# Designing a minibinder against ribosomal protein uS7

Our target was uS7, a protein of the small ribosomal subunit, from Chloroherpeton thalassium. The site lay around its C-terminal helix, beside a pair of strands.

Target sequence: MRRKAASKRLTLTDQRFNDEIIYRLINAVMIDGKKSVATKVVYDAMDIVGEKSEESALDVFHKAMTNISPVVEVRGKRVGGATYQIPMEVRAERRVALALRWLKKYSESRSGKSMATRLAAEILDASNSQGSAVKKREEVHKMAEANKAFSHFRF

We began with a 65-residue minibinder that faced this site with two helices.

Starting sequence: SVKEMMAEVRSRMTAAVRLGNALTREMLAGGSDDRLLSTLMRTAEEHKKLKRIQEILDEIEKAQQ

The two are predicted to dock like this:
């Protein structure tokens, strides 16, 4: 039992980049359990990123993820029957989850070309602090900042 | 009077907080757009200005003692 639990806690990585976050992106993109299709989409996107950048595709990807990851957000909290919006630090594991969710969502929202092309474009934009996923991060941060200003008059 | 101005500032600050909370709930429920976010940021800036005025009025009242 203990060995099995320790095994399950080992970091899972993809086969090409040996990277945990790429593995999680493949899972996030996956539809109907079709891992091989999702893997091709992600790897084709990474090929495009590498072709269009002087940095390695993996370095660009992690830079993009950092630029998308939020550090603060608002969370609803019930106080005396009312719900208030409280700015809170985002836990590290949730930062990655949100970044992957937004990267997938805003890549899907891009017009035209294949999913691989759209994902690559969003990764490249995010690596330069541009694009819709980074804009979402900035919106979340601005909402948190605004609600911080209100915190002394909650009651 | 200073006390009357302080009461008005407090009232407007309370209104700003209520509006800010409502805007934040709307953005979280229905997704934000640029108009909602812009209004929220303006509401937060108004609250900051009111807080600065409150501090000034407090200093004036303190000096009258």
């Amino acid at each position: 039992m203990r060995r099995k639990a320790a095994s399950k806690r080992l970091t899972l990585t993809d086969q090409r980049f040996n990277d945990e976050i790429i593995y999680r992106l493949i899972n996030a993109v996956m539809i109907d359990g079709k891992k091989s299709v999702a893997t091709k989409v992600v790897y084709d996107a990474m090929d495009i990123v590498g072709e269009k950048s002087e940095e390695s595709a993996l370095d660009v990807f992690h830079k993009a993820m950092t630029n998308i990851s939020p550090v603060v957000e608002v969370r609803g909290k019930r106080v005396g029957g009312a719900t208030y919006q409280i700015p809170m630090e985002v836990r590290a594991e949730r930062r990655v989850a949100l970044a992957l969710r937004w990267l997938k969502k805003y890549s899907e929202s891009r017009s035209g070309k294949s999913m691989a092309t759209r994902l690559a474009a969003e990764i490249l934009d995010a690596s330069n602090s541009q694009g819709s996923a980074v804009k979402k991060r900035e919106e979340v941060h601005k909402m948190a900042e605004a609600n911080k200003a209100f915190s002394h008059f909650r009651f | 009077s200073v006390k009357e101005m302080m009461a008005e500032v407090r009232s407007r600050m309370t209104a700003a907080v209520r509006l800010g909370n409502a805007l934040t709930r709307e953005m979280l429920a229905g997704g934000s757009d640029d108009r909602l976010l812009s209004t929220l940021m303006r509401t937060a800036e108004e609250h900051k200005k009111l807080k600065r005025i409150q501090e000034i009025l407090d200093e004036i009242e303190k000096a009258q003692q």

All structures and binding effects here were computed, and none was tested experimentally. Every change was made in the binder, starting from the running best.

## Candidate 1

We started with Met13→Val and Ala44→Val. Met13, in helix 1, had no steady contact; Ala44, in helix 2, lay against target Ala146 and Phe150. With these included, the binder was predicted to fall far below the starting design. No reliable pose emerged, perhaps because valine branches near the backbone and suits helices poorly.

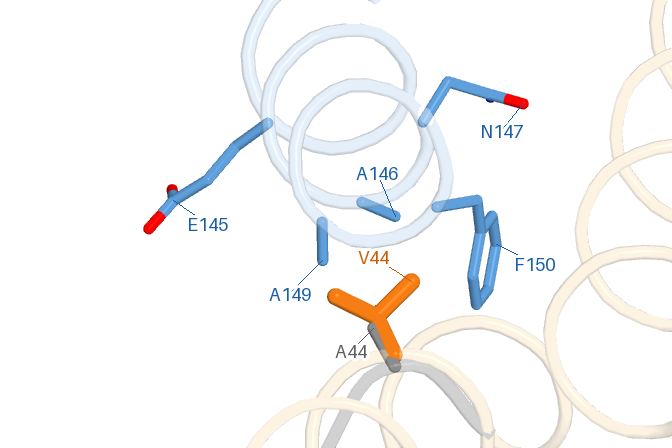
Ala44→Val overlaid on the earlier pose near target Ala146 and Phe150, with the old side chain gray, the new orange and target residues blue. Dashes in these pictures mark polar contacts in a single prediction; the text follows the consensus of the predictions, so the two can differ.

## Candidate 2

Next came Arg25→His and Ser32→Arg. Arg25 grazed target Gln85, while loop residue Ser32 hydrogen-bonded to target Glu139. The predicted effect on binding was about neutral. Neither replacement made steady contact, so the serine's bond seemed dispensable. We kept the starting design.

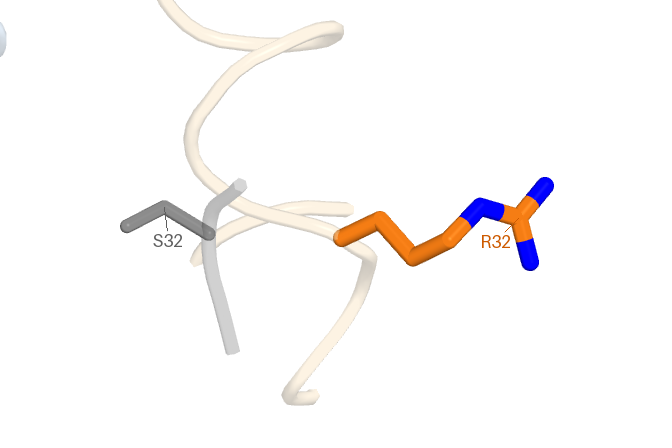
Ser32→Arg, with no target residue near enough to draw.

## Candidate 3

Met41→Phe and Lys48→Ile altered helix 2, where Met41 rested on target Lys142 and Lys48 on target Ala149. This binder was predicted to bind far more weakly than the running best. It had no dependable pose; stiffer side chains may have fitted worse than the flexible originals.

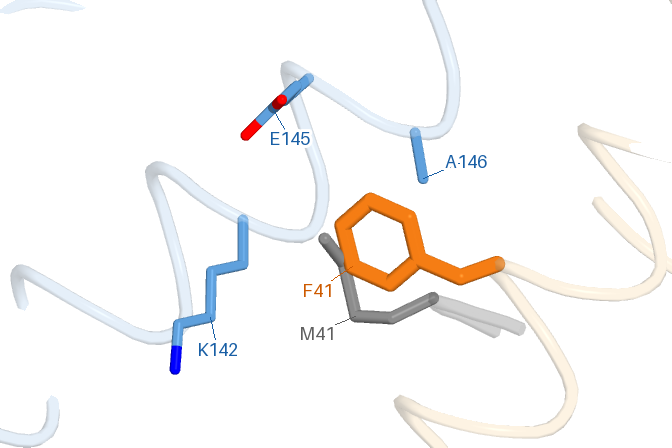
Met41→Phe beside target Lys142, Glu145 and Ala146.

## Candidate 4

Now consider Leu40→Asn and Lys51→Pro. Leu40 sat against target Met143, Ala146 and Phe150, while Lys51 brushed target His152. With this pair, the binder was expected to underperform badly. Its placement became uncertain. Either a polar amide in a greasy patch or a helix-breaking proline could have explained that.

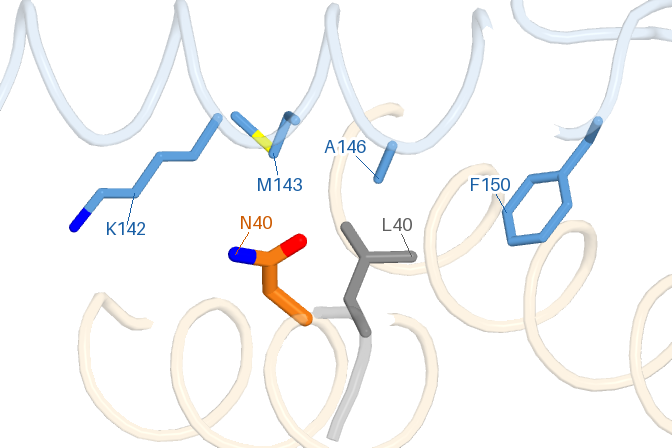
Leu40→Asn overlaid on the earlier pose near target Met143, Ala146 and Phe150.

## Candidate 5

Thr14→Ile came with Asp34→Val. Thr14, in helix 1, had no steady partner. Asp34, in helix 2, formed a salt bridge with target Lys135 but sat near the like-charged target Glu139. The computed verdict was favorable, and this became the running best.

Ile14 packed against Phe153 and Phe155 in the target's tail, while Val34 made no steady contact. Binder Val17 also reached target Phe155, and binder Arg10 hydrogen-bonded to the backbone of target Arg154, although binder His47 lost its backbone bond to target Ala149. Covering the aromatic tail plausibly helped, as might removing the charge repulsion.

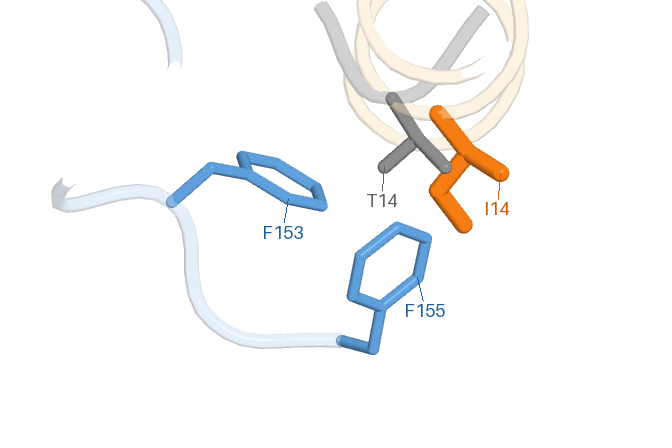
Thr14→Ile beside target Phe153 and Phe155.

## Candidate 6

Then we had Ile14→Met and Leu40→Met. Ile14 touched the target's tail phenylalanines, and Leu40 touched target Met143 and Ala146. Predicted binding was much weaker. The pose shifted: Met14 moved to target Ala82, Met40 added target Asn147, and binder Arg10 lost its bond to the tail. Hydrophobicity alone apparently did not preserve the fit.

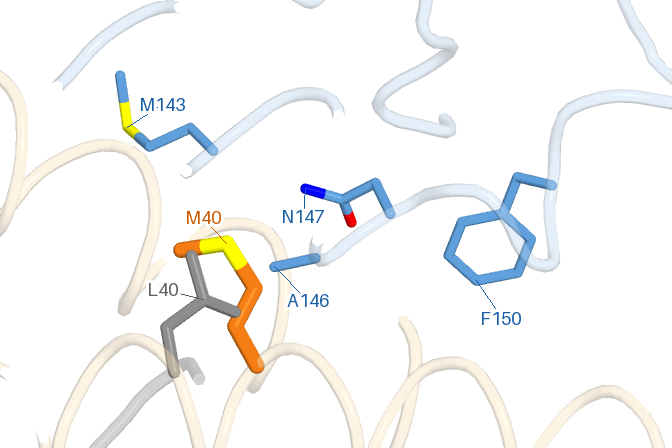
Leu40→Met among target Met143, Ala146, Asn147 and Phe150.

## Candidate 7

Ala44→Tyr and His47→Phe both fell in helix 2. Ala44 touched target Ala146, and His47 lay on target Phe150 and Phe153. With both included, the binder was predicted to outbind the running best, and it took over.

Tyr44 spread across target Glu145, Ala146 and Ala149, hydrogen-bonding to the glutamate. Phe47 kept the aromatic partners and added target Ala149. Small alanines leave room for rings, which may have outweighed the contacts lost by binder Leu28, Leu37 and Lys48.

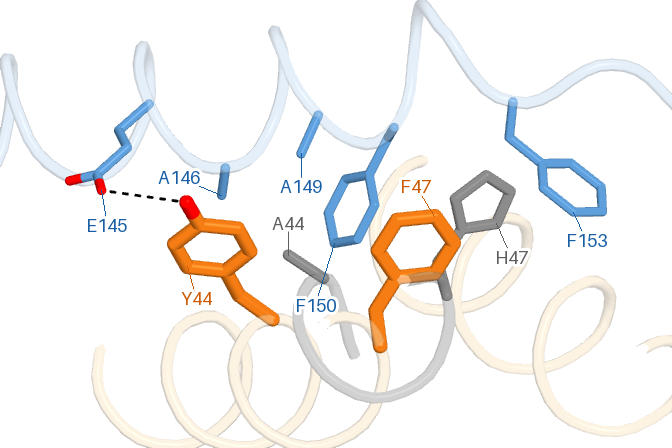
Ala44→Tyr and His47→Phe near target Glu145, Ala146, Ala149, Phe150 and Phe153.

## Candidate 8

We turned to Leu28→Ile and Met41→Glu. Leu28, in helix 1, now touched target Met143, and Met41 lay on target Lys142. The prediction was strongly unfavorable. No convincing pose remained, even though glutamate could in principle pair with lysine. Losing methionine's nonpolar packing or altering leucine's shape may have mattered more.

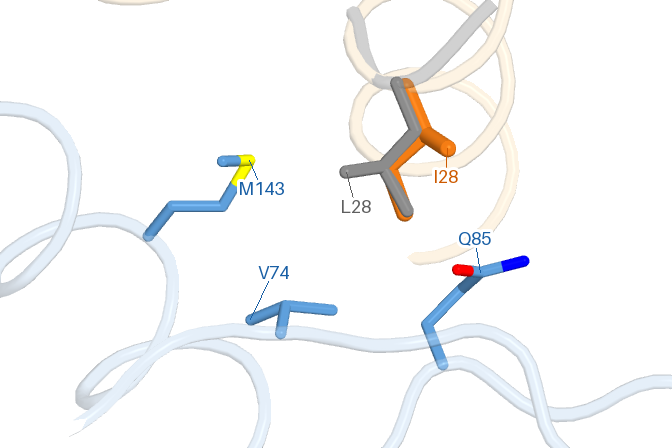
Leu28→Ile near target Val74, Gln85 and Met143.

## Candidate 9

Thr24→Ser accompanied Phe47→Thr. Thr24, in helix 1, nestled against target Gln85 and Asn147, hydrogen-bonding to the latter; Phe47 covered target Ala149, Phe150 and Phe153. This binder was modeled as binding far more weakly. It found no clear pose, possibly because both changes removed packing surface.

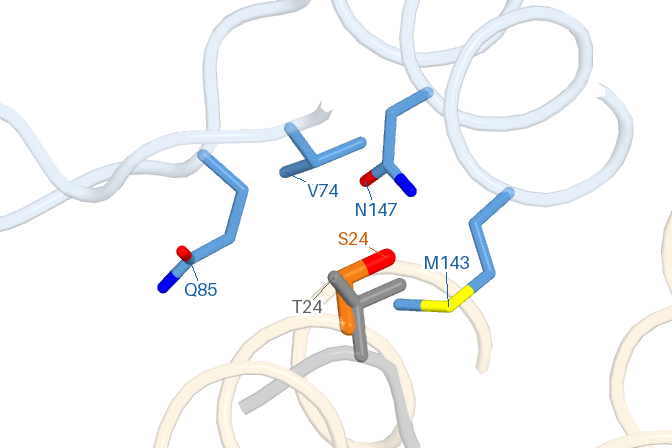
Thr24→Ser overlaid on the earlier pose near target Gln85 and Asn147.

## Candidate 10

Here we had Leu28→Val, at the contact with target Met143, and Phe47→Trp, against target Ala149, Phe150 and Phe153. Carrying these, the binder was expected to trail far behind the running best. Its pose was unresolved. Valine may have been too short, or tryptophan too bulky.

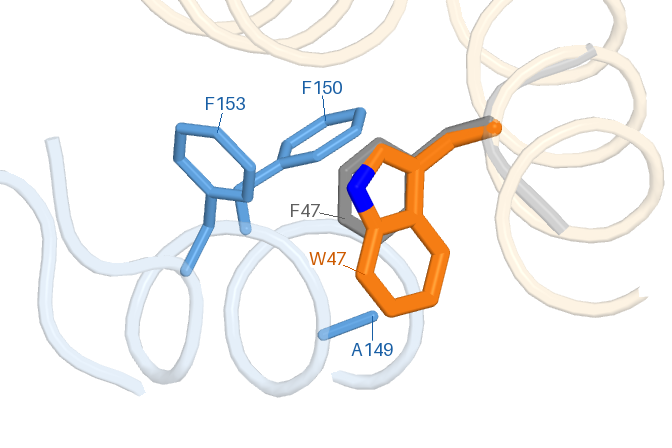
Phe47→Trp overlaid on the earlier pose near target Ala149, Phe150 and Phe153.

## Candidate 11

Next were Arg18→His and Tyr44→Ala. Arg18 skimmed target Phe155, while Tyr44 covered target Glu145, Ala146 and Ala149. The computed effect was roughly neutral, so the running best stayed.

His18 packed on target Phe155, Ala44 retained only target Ala146, and binder Asn21 bonded to the backbone of target Thr83. Either such gains compensated for the tyrosine, or Phe47 had supplied much of candidate 7's benefit.

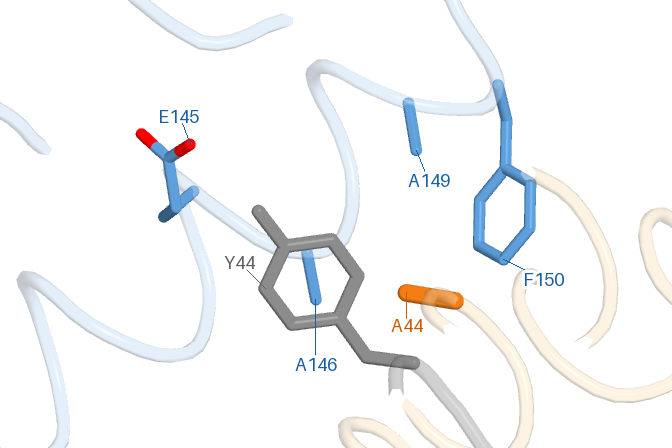
Tyr44→Ala near target Glu145, Ala146, Ala149 and Phe150.

## Candidate 12

Gly20→Ala and Arg25→Trp altered helix 1, where the old residues only grazed target Phe150 and Gln85, respectively. Predicted binding dropped sharply. There was no trustworthy pose, and such light contacts did not explain why, though added bulk was a possibility.

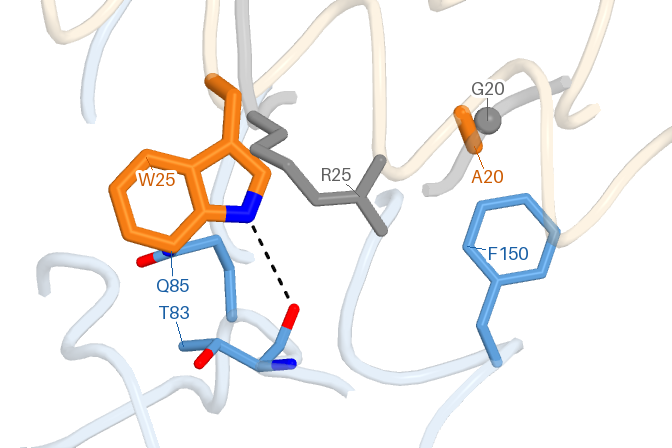
Gly20→Ala and Arg25→Trp near target Thr83, Gln85 and Phe150.

## Candidate 13

Now take Val34→Asp and Leu37→Tyr, early in helix 2. Val34 had no steady contact, and Leu37 leaned on target Glu139. With these in place, the binder was predicted to surpass the running best, and we carried both forward.

Tyr37 spanned target Glu139 and Met143, and binder Tyr44 reached target Phe150. Asp34 again sat near target Glu139 without regaining its salt bridge, so the broader ring seemed the likelier source of the gain.

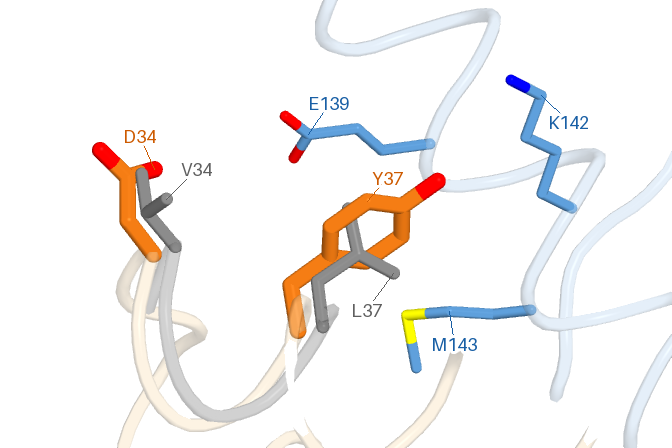
Val34→Asp and Leu37→Tyr near target Glu139, Lys142 and Met143.

## Candidate 14

Met41→Tyr was paired with Tyr44→His. Met41 touched target Lys142; Tyr44 lay across target Glu145, Ala146, Ala149 and Phe150. The predicted effect was heavily unfavorable. No secure pose appeared. Since position 44 had tolerated alanine, suspicion leaned toward replacing Met41, without settling the matter.

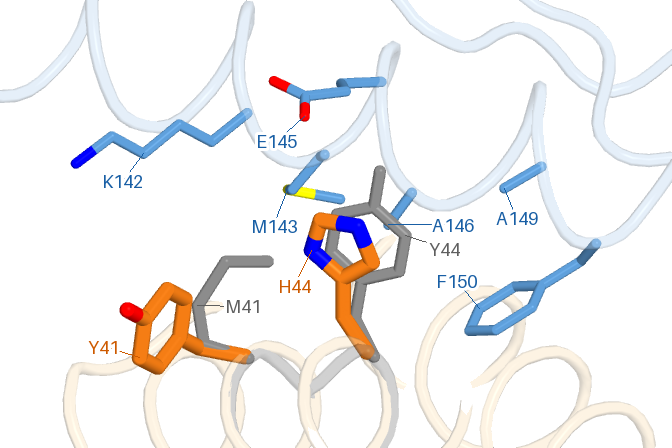
Met41→Tyr and Tyr44→His overlaid on the earlier pose near target Lys142, Glu145 and Ala146.

## Candidate 15

We then saw Leu28→Lys with Phe47→Trp. Leu28 was back against target Val74, and Phe47 still covered target Ala149, Phe150 and Phe153. This binder was predicted to bind much more weakly. Its position was uncertain. A charge beside valine could have been costly, but tryptophan was never tried without a Leu28 change.

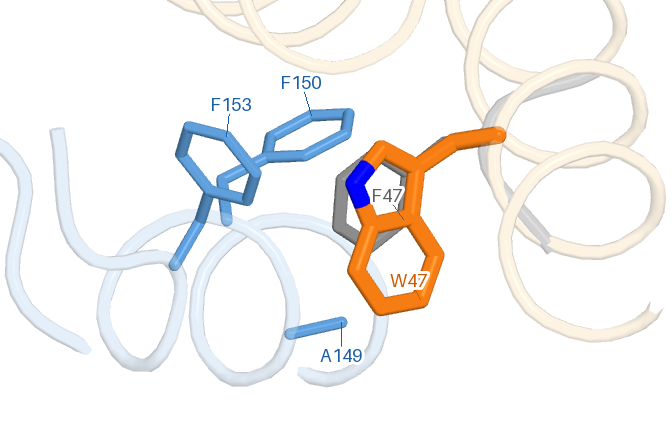
Phe47→Trp overlaid on the earlier pose beside target Ala149, Phe150 and Phe153.

## Candidate 16

Thr24→Asn and Tyr37→Leu came together. Thr24 touched target Gln85 and bonded to target Asn147, while Tyr37 covered target Glu139 and Met143. With both, the binder was expected to lag far behind. No firm pose emerged. Leu37 had served in earlier designs, making the loss of threonine's compact shape the stronger suspect.

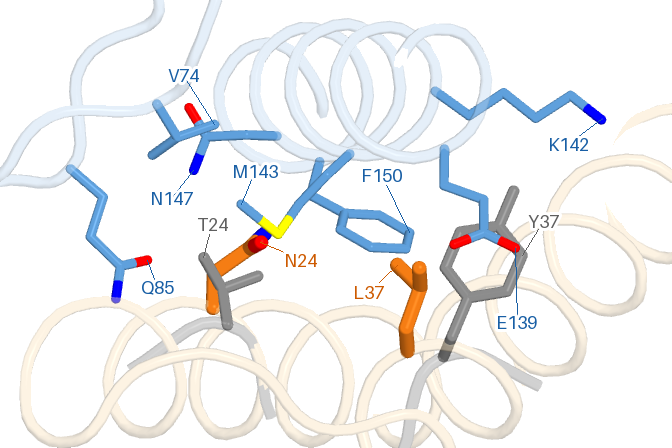
Thr24→Asn and Tyr37→Leu near target Gln85, Glu139, Met143 and Asn147.

## Candidate 17

Tyr44→Arg and Phe47→Leu replaced the rings covering the target from Glu145 to Phe153. The computed verdict was markedly unfavorable. The binder had no reliable placement, perhaps because neither replacement offered an aromatic face to this patch.

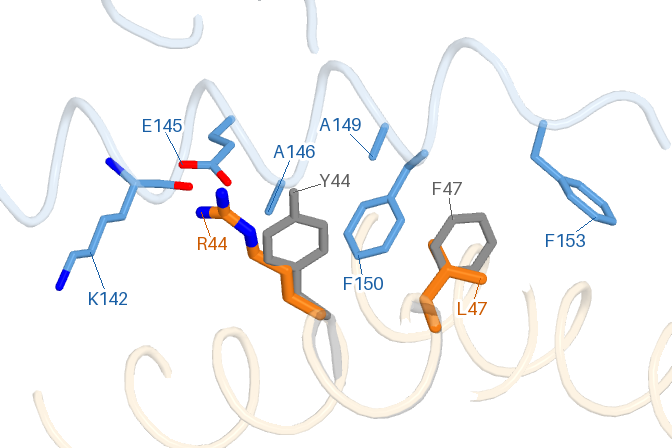
Tyr44→Arg and Phe47→Leu overlaid on the earlier pose near target Glu145, Ala149, Phe150 and Phe153.

## Candidate 18

Arg25→Leu and Leu28→Phe faced the target's strands, where Arg25 brushed Gln85 and Leu28 rested on Val74. Predicted binding was far weaker. Leu25 touched target Thr83, while Phe28 left target Val74 for Arg75 and Gly76. These new contacts apparently substituted poorly for the original fit.

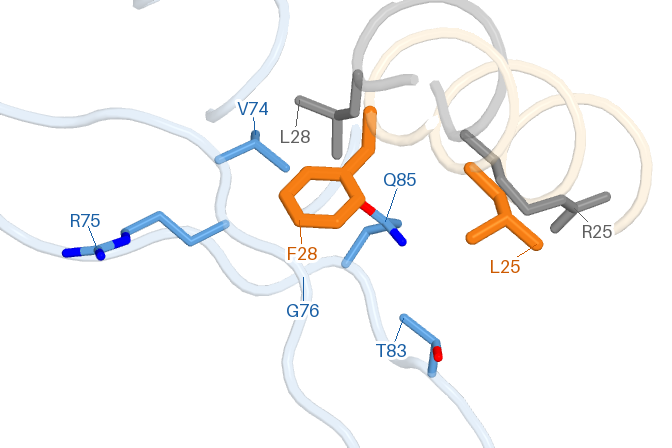
Arg25→Leu and Leu28→Phe near target Val74, Arg75, Gly76, Thr83 and Gln85.

## What this target wants

Candidate 13 was the overall best, with a confidently modeled interface and predicted binding far stronger than at the start. It carried Thr14→Ile, Leu37→Tyr, Ala44→Tyr and His47→Phe, with Asp34 restored.

Final sequence: SVKEMMAEVRSRMIAAVRLGNALTREMLAGGSDDRLYSTLMRTYEEFKKLKRIQEILDEIEKAQQ

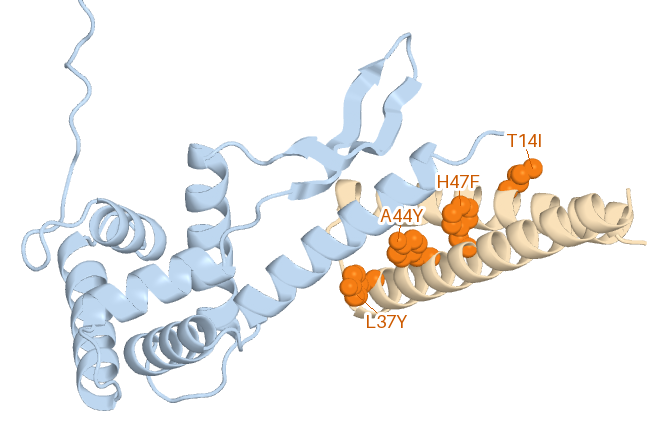
The final complex, with the target pale blue, the binder pale orange and side chains differing from the start as orange spheres.

The predictions favored nonpolar cover for the target's Phe150, Phe153 and Phe155, supplied by binder Met13, Ile14, Val17 and Phe47, with Arg10 bonding to the tail's backbone. Along the target's helix, they favored a broad ring at binder position 37, leucine at 40 and flexible methionine at 41. Tyrosine fitted position 44, although alanine was tolerated alongside His18. Near the strands, they favored Thr24, bonding to target Asn147, and Leu28 against target Val74.

They argued against proline in helix 2, extra bulk at binder positions 20 and 25 together, and shrinking or enlarging Phe47. Every candidate that replaced binder Thr24, Leu28, Leu40 or Met41 was predicted to bind far worse, even with conservative swaps. Because changes always came in pairs, these preferences remained inferences about each position.